The target is a putative leucine-rich repeat domain (L domain-like protein) from sunflower, Helianthus annuus. Its site is a β-strand, the adjoining loops and a short helical stretch.

Target sequence: MNLKSFPDEHLQSLTSLEYMWISYCPSMDNSFPCGLWPPNLSNLSIGSLKKPISEWGQQNFPTTLVTLILYGENSGAIPFAKADDTRNTATTSSFLLPPSLTYLYISDFMDMESLSMGLQHLTCLEELVIISCPNLKDLPVTLLPSLSRFWVNYCPKLRKKCSRKGKYWPIISQIPDLDILKAGRT

Starting minibinder, 65 residues: MRIILKMNSSKWDSDSENSEGRRQLSSAMEIFKSLASPDGEITMYRDGDEIIILLEDDEKIVKKV

Modelled complex:
């Protein structure tokens, strides 16, 4: 009876709500997020919820969402759907980023090795920022040349591929705002 | 914990006694009150056509077992 809960049904009724930033809410109910987002939401920033992102399940992000910021501090990876091998969709932890996104910031996903499946459908994406994803080594190569900003920091495996001798350099070298860092810069 | 909500009030009709805008604001405040601890602070202010609602609640971690 004393559980704090985010009343998800009320969120969807908030048609004027365009920006949500939620930081450090470990006491929030395990049922949140349930996939019922404000219908005109354009900006969402979330991290440090009680339910780790690996357990969020399917999300019905609104088609108005253009900015998404995710902090994976207590979650090892974003649970993107696998391409096919789907013989069991009943376990159904399908995390689908909304195709309306133009800006994606992800940080602190310690076990994530690939973004290829998760980002390949984001034809509107213009800016991608990846911070502190130490095991990340694979990106969707078809997406990269269309970015106007690509920033990477504290991602040693990805940095290796993005260096001037790395396999991604021919793809990313023309990005106007490119910043690939070996360690944090002031 | 910190939660920031920004609501667009540009279409809220001030002539209606039970406007949709008032109902949405009341619903957002109910959400924040259900989440806030007794020491939590809820702030609301207007900046142009935006209504900003901020919940700041320092959940002390006193778990030493």
């Amino acid at each position: 009876m004393n559980l704090k809960s985010f009343p998800d049904e009320h969120l969807q009724s908030l048609t004027s709500l365009e920006y949500m930033w939620i930081s450090y809410c470990p006491s929030m109910d395990n049922s949140f997020p349930c996939g019922l987002w404000p219908p005109n939401l354009s900006n969402l920033s979330i991290g440090s919820l009680k339910k780790p992102i690996s357990e969020w399940g399917q999300q019905n992000f609104p088609t108005t969402l253009v900015t998404l910021i995710l902090y994976g501090e207590n979650s090892g990876a974003i649970p993107f759907a696998k391409a096919d091998d789907t013989r069991n969709t009943a376990t159904t932890s399908s995390f689908l980023l909304p195709p309306s996104l133009t800006y994606l910031y992800i940080s602190d996903f310690m076990d994530m090795e690939s973004l290829s499946m998760g980002l390949q459908h984001l034809t509107c994406l213009e800016e991608l920022v990846i911070i502190s994803c130490p095991n990340l080594k694979d990106l969707p190569v078809t997406l990269l040349p269309s970015l106007s900003r690509f920033w990477v920091n504290y991602c040693p495996k990805l940095r290796k591929k993005c260096s001037r001798k790395g396999k991604y350099w021919p793809i990313i070298s023309q990005i106007p705002d490119l910043d690939i860092l070996k360690a944090g810069r002031t | 914990m910190r939660i920031i909500l920004k609501m667009n009030s540009s279409k809220w009709d001030s002539d209606s006694e039970n406007s949709e805008g008032r109902r949405q604001l009341s619903s957002a405040m109910e959400i924040f009150k259900s989440l806030a601890s007794p020491d939590g602070e809820i702030t609301m202010y207007r900046d142009g056509d935006e209504i900003i609602i901020l919940l700041e609640d320092d959940e002390k971690i006193v778990k030493k077992v």

The binder's first strand paired with the target strand running from E18 to S23, while its first helix lay across target F6, P7, H10 and L14 to S16. All structures and outcomes here came from computer prediction, not from laboratory measurement.

The first variant combined R2A and M7I, both in the binder's first strand. R2 had rested on target W21 and shared a backbone hydrogen bond with S23, while M7 lay against target S16 and L17. Predicted binding was reduced. Both replacements kept those partners, but alanine may have covered less of the tryptophan, or branched isoleucine may have fitted less well.

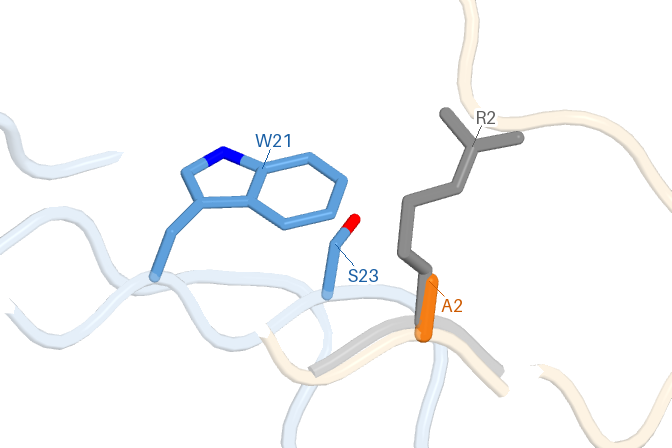
R2A beside target W21 and S23, with the old side chain gray, the new one orange and target residues blue. Dashes in these pictures mark polar contacts in a single prediction; the discussion ignores those that don't recur across predictions.

Next came K33L in the binder's first helix and I53F in its third strand, where neither old residue had steady target contact. This was a better predicted binder and became the best design so far. The new residues also stayed clear of the target, so any benefit was presumably indirect, perhaps through the binder's own packing.

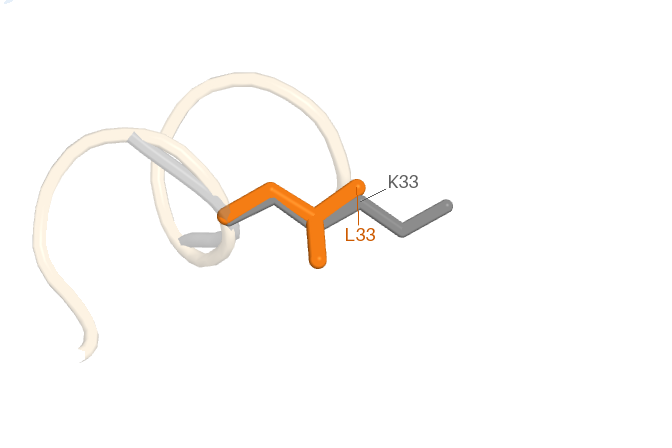
K33L, with no target residue near enough to draw.

I4F and W12L were tried on that design. Binder I4 had lain against target Y19 and W21, and W12, in a loop, had touched and hydrogen-bonded to target S16. Predicted binding fell sharply. F4 kept the same neighbors, but L12 could not form the hydrogen bond, and binder Q24 lost its packing against target T15 and S16. A loosened hold on that loop may explain the drop, as may a poor fit for the bulkier F4.

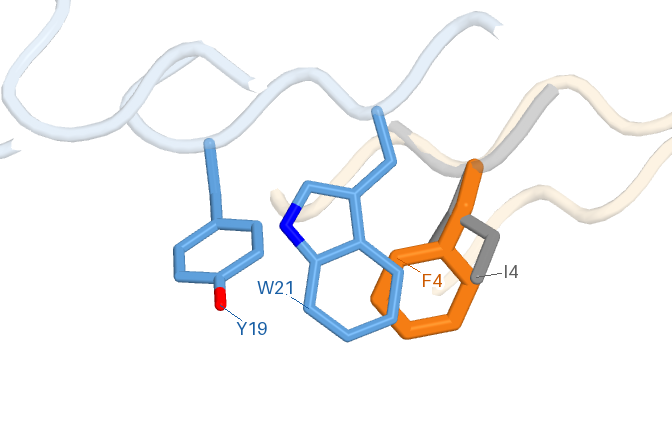
I4F with target Y19 and W21.

E30D shortened a binder helix residue that grazed target H10, and I61V trimmed a loop residue with no steady target contact. Predicted binding was essentially unchanged, and neither mutation was kept. D30 settled against the histidine and V61 stayed out of contact, so these conservative swaps seemed to matter little.

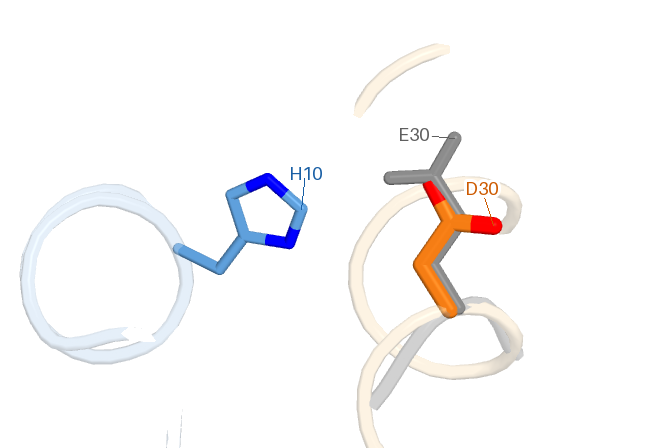
E30D with target H10.

The following variant paired L5F with S37P. Binder L5 had sat against target L17 and M20, and loop residue S37 only brushed target K4. Predicted binding improved, and this became the best design so far. F5 kept both hydrophobic partners, while P37 made no steady contact. Binder A28 and I31 now reached target L14, and Q24 bonded to the target S13 backbone, though a few other contacts lapsed. The larger ring plausibly filled the hydrophobic patch better, but proline may also have helped by stiffening its loop.

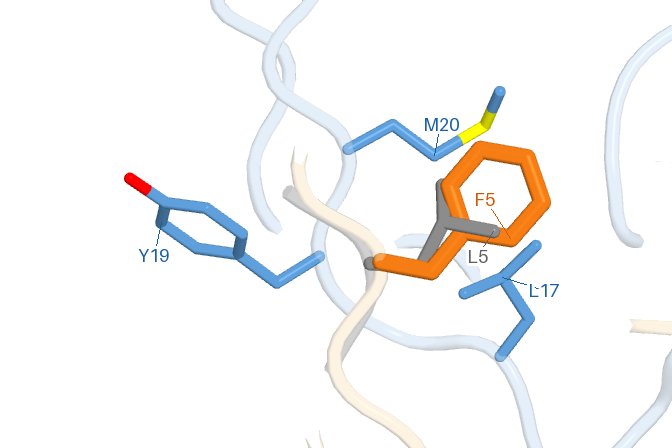
L5F among target L17, Y19 and M20.

E30R and S34A both altered the binder's first helix. E30 now had no steady target contact, and S34 lightly touched target F6 and P7. The variant was expected to bind about as well as the best design so far and was set aside. R30 lay against target H10 and hydrogen-bonded to it, and A34 nestled against F6 and P7. Added contacts in a model need not bring a net gain.

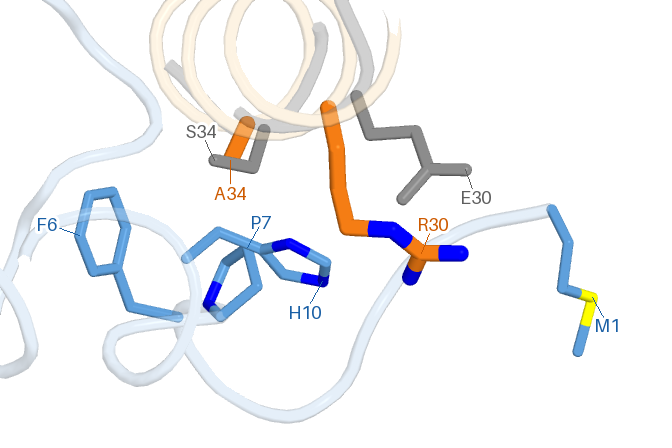
S34A and E30R with target M1, F6, P7 and H10.

E20N and L35M changed the same helix. Binder E20 had skimmed target T15, while L35 sat among target F6, M28 and F32. Again, predicted binding held level, and the pair was dropped. N20 had no steady contact, and M35 exchanged target F6 for I22 while keeping the others. One flexible hydrophobic side chain apparently served about as well as another.

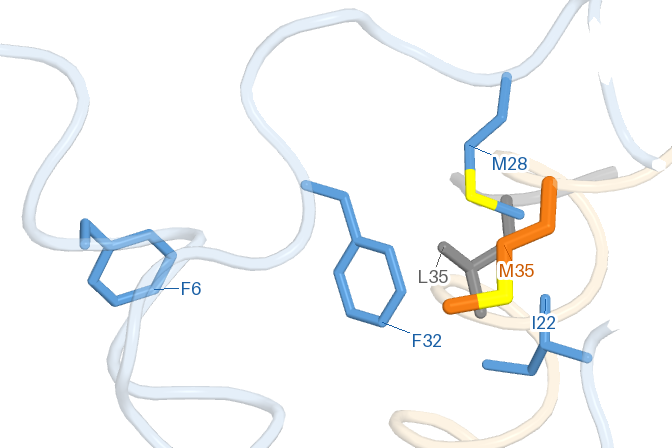
L35M with target F6, I22, M28 and F32.

M1Y and I61Y placed tyrosines near the binder's two ends. M1 had rested against target Y24 and C25, and I61 by now also touched Y24. The result was a poorer predicted binder. Y1 kept C25 and gained a hydrogen bond to target S27, but neither tyrosine held on to target Y24. Losing the nonpolar cover on that ring probably outweighed the new bond.

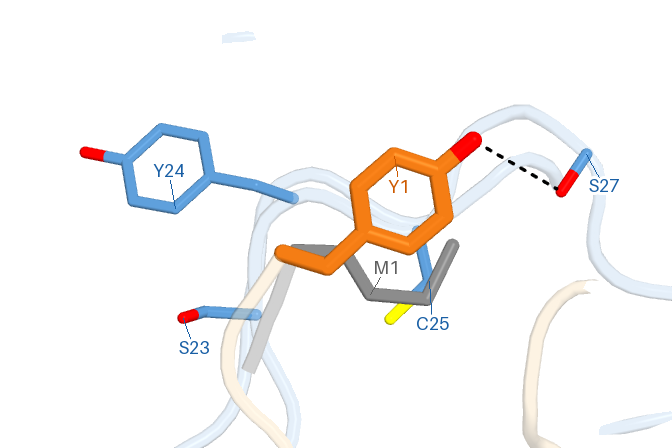
M1Y with target S23, Y24, C25 and S27.

K6F was then combined with Q24R. Binder K6 had lain along target Y19, pairing through its backbone with E18 and Y19. Binder Q24 had hydrogen-bonded to the backbone of target S13, T15 and S16 and to the T15 side chain. This variant was expected to be a much weaker binder. It could not be placed on the target with confidence, so its contacts are unknown. Glutamine's amide both donates and accepts hydrogen bonds, whereas the longer arginine side chain only donates, which may have broken the network. K6F could also have contributed.

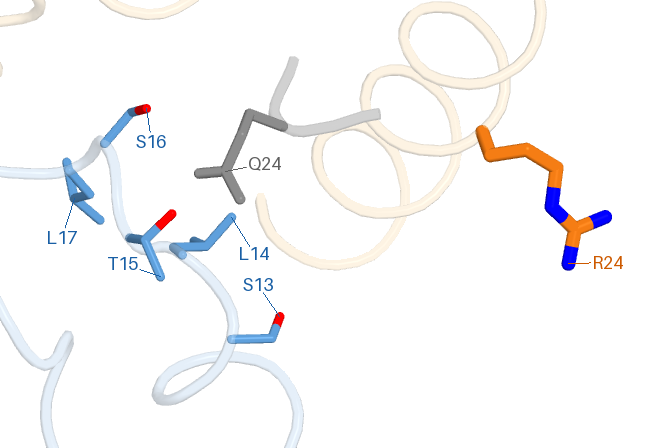
Q24R, overlaid on the earlier design's pose, with target S13, L14, T15, S16 and L17.

Another variant carried M7L and N18I. Binder M7 had contacted target S16 and L17, whereas N18, in the first helix, had no steady target contact. Predicted binding improved, making this the best design so far. L7 kept the same partners and I18 stayed off the target. Nearby, binder F5 reached target L11, R23 replaced Q24 in bonding to the target S13 backbone, and Q24 gained a bond to S16. Leucine may have seated the strand better than methionine or the earlier isoleucine, though N18I might instead have steadied the helix.

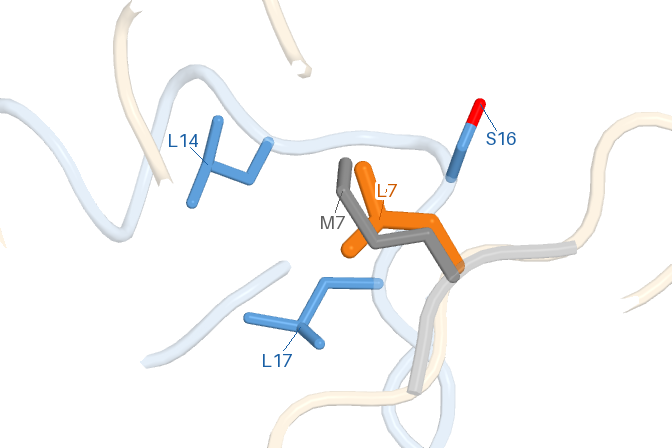
M7L with target L14, S16 and L17.

R2E and F5I followed, at the binder positions that covered target W21 and the target patch of L11, L17 and M20, respectively. Predicted binding was reduced. E2 kept its backbone bond to target S23 but left W21, and I5 retained only L17. Both mutations gave up packing, so either could have been responsible.

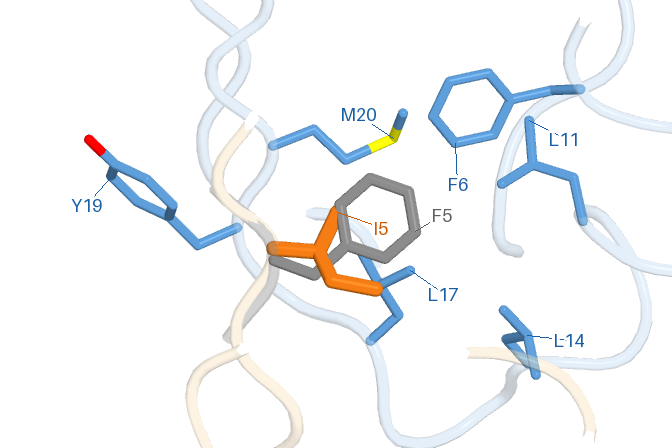
F5I with target F6, L11, L14, L17, Y19 and M20.

W12T and V65I changed the binder tryptophan that bonded to target S16 and a terminal valine with no steady target contact. The variant was a poorer predicted binder. Neither new residue engaged the target steadily, and binder F5 lost target L11 as nearby contacts shifted. Threonine can form hydrogen bonds but was probably too short to reach S16. Together with W12L, this suggested that both tryptophan's reach and its ring NH were useful.

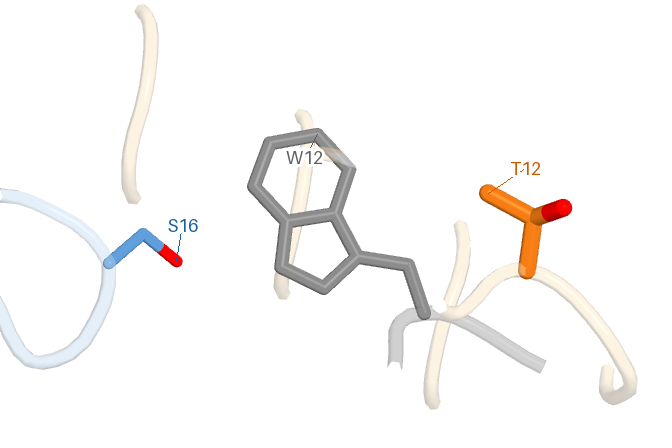
W12T with target S16.

K6R and V65E revisited the binder lysine lying along target Y19 and the same free terminal valine. Predicted binding stayed about the same, and neither was adopted. R6 preserved the contact with Y19 and the backbone pairing, while E65 remained out of contact. Arginine's long, positive side chain appeared to be a fair substitute for lysine's.

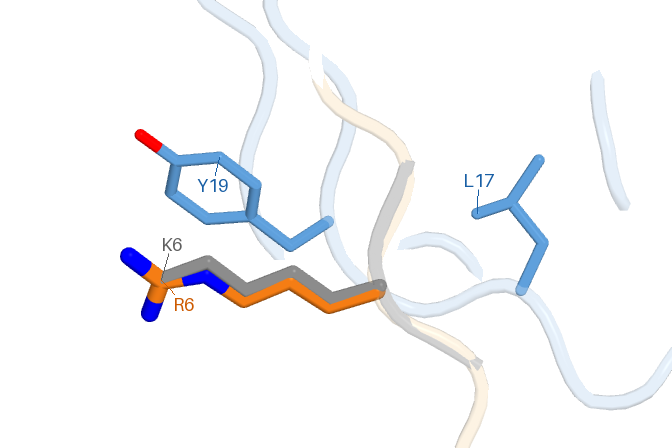
K6R with target L17 and Y19.

I3R was tried with F5L. Binder I3 had only glancing contact with target W21, I22 and C25, while F5 covered target L11, L17 and M20. Predicted binding was greatly reduced. R3 just brushed W21 and I22, and L5 lost L11. Leucine had served at position 5 in the starting design, so the size of the drop hints that a charge at position 3, beside nonpolar target residues, added a cost of its own.

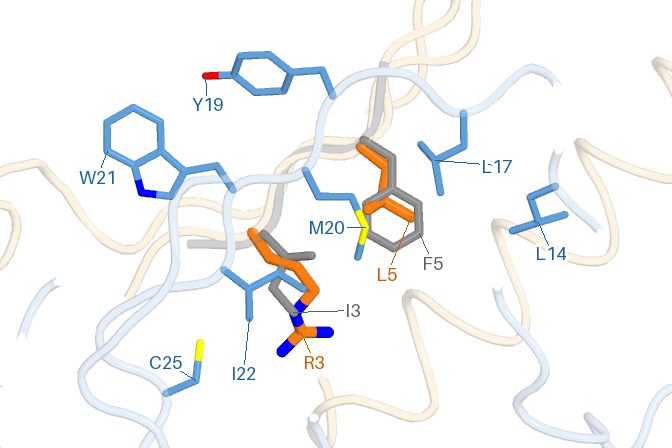
F5L and I3R with target L14, L17, Y19, M20, W21, I22 and C25.

R2Q and K6W replaced the binder residues lying against target W21 and Y19, respectively. This was expected to be a weaker binder. Q2 stayed on W21 and added hydrogen bonds to it and to target S23, and W6 kept the lysine's contacts, although binder F5 lost target L11. These contacts do not fully explain the result. Both mutations removed a positive charge beside an aromatic ring, so lost cation–π attraction is one possibility.

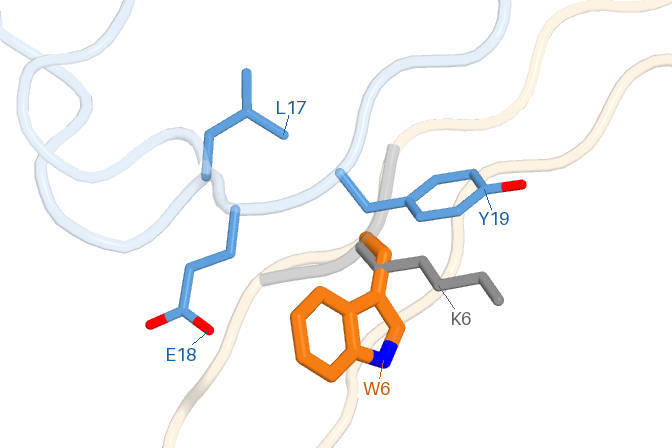
K6W with target L17, E18 and Y19.

The best design overall carried K33L, I53F, L5F, S37P, M7L and N18I. It had a confidently modelled interface and was a far better predicted binder than the start.

Final sequence: MRIIFKLNSSKWDSDSEISEGRRQLSSAMEIFLSLAPPDGEITMYRDGDEIIFLLEDDEKIVKKV

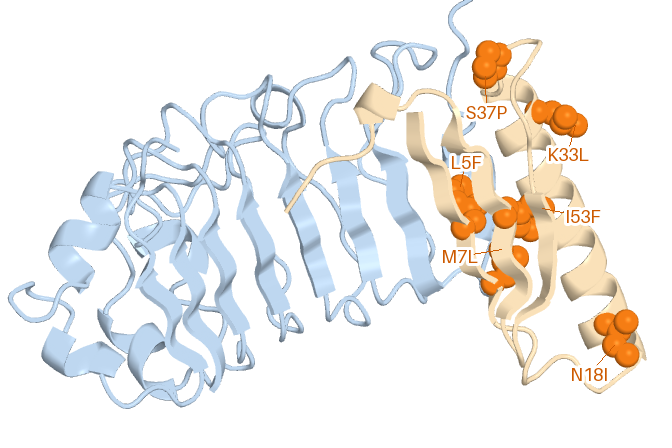
The final complex, with the target pale blue, the binder pale orange and side chains that differ from the start as orange spheres.

The predictions favor a binder strand that pairs with the target backbone through positions 2, 4, 6 and 8. Because mutations came in pairs, the side-chain preferences remain inferences. Long, positive residues were favored at binder positions 2 and 6, against target W21 and Y19, with isoleucine between them at 4. On the strand's other face, the preference was for a nonpolar residue at 3, phenylalanine at 5 against target L11, L17 and M20, and leucine at 7 against L17.

Around target T15 and S16, the models favor the hydrogen bonds of binder W12 and Q24. Binder M1 and I61 covered target Y24, I31 and L35 covered target F6, and K63 formed a salt bridge with target E73. Binder positions 30 and 65 appeared tolerant. The predictions argue against aromatics at binder positions 1, 4, 6 and 61, a charge at 3, smaller residues at 5 or 12, and replacing R2 or Q24.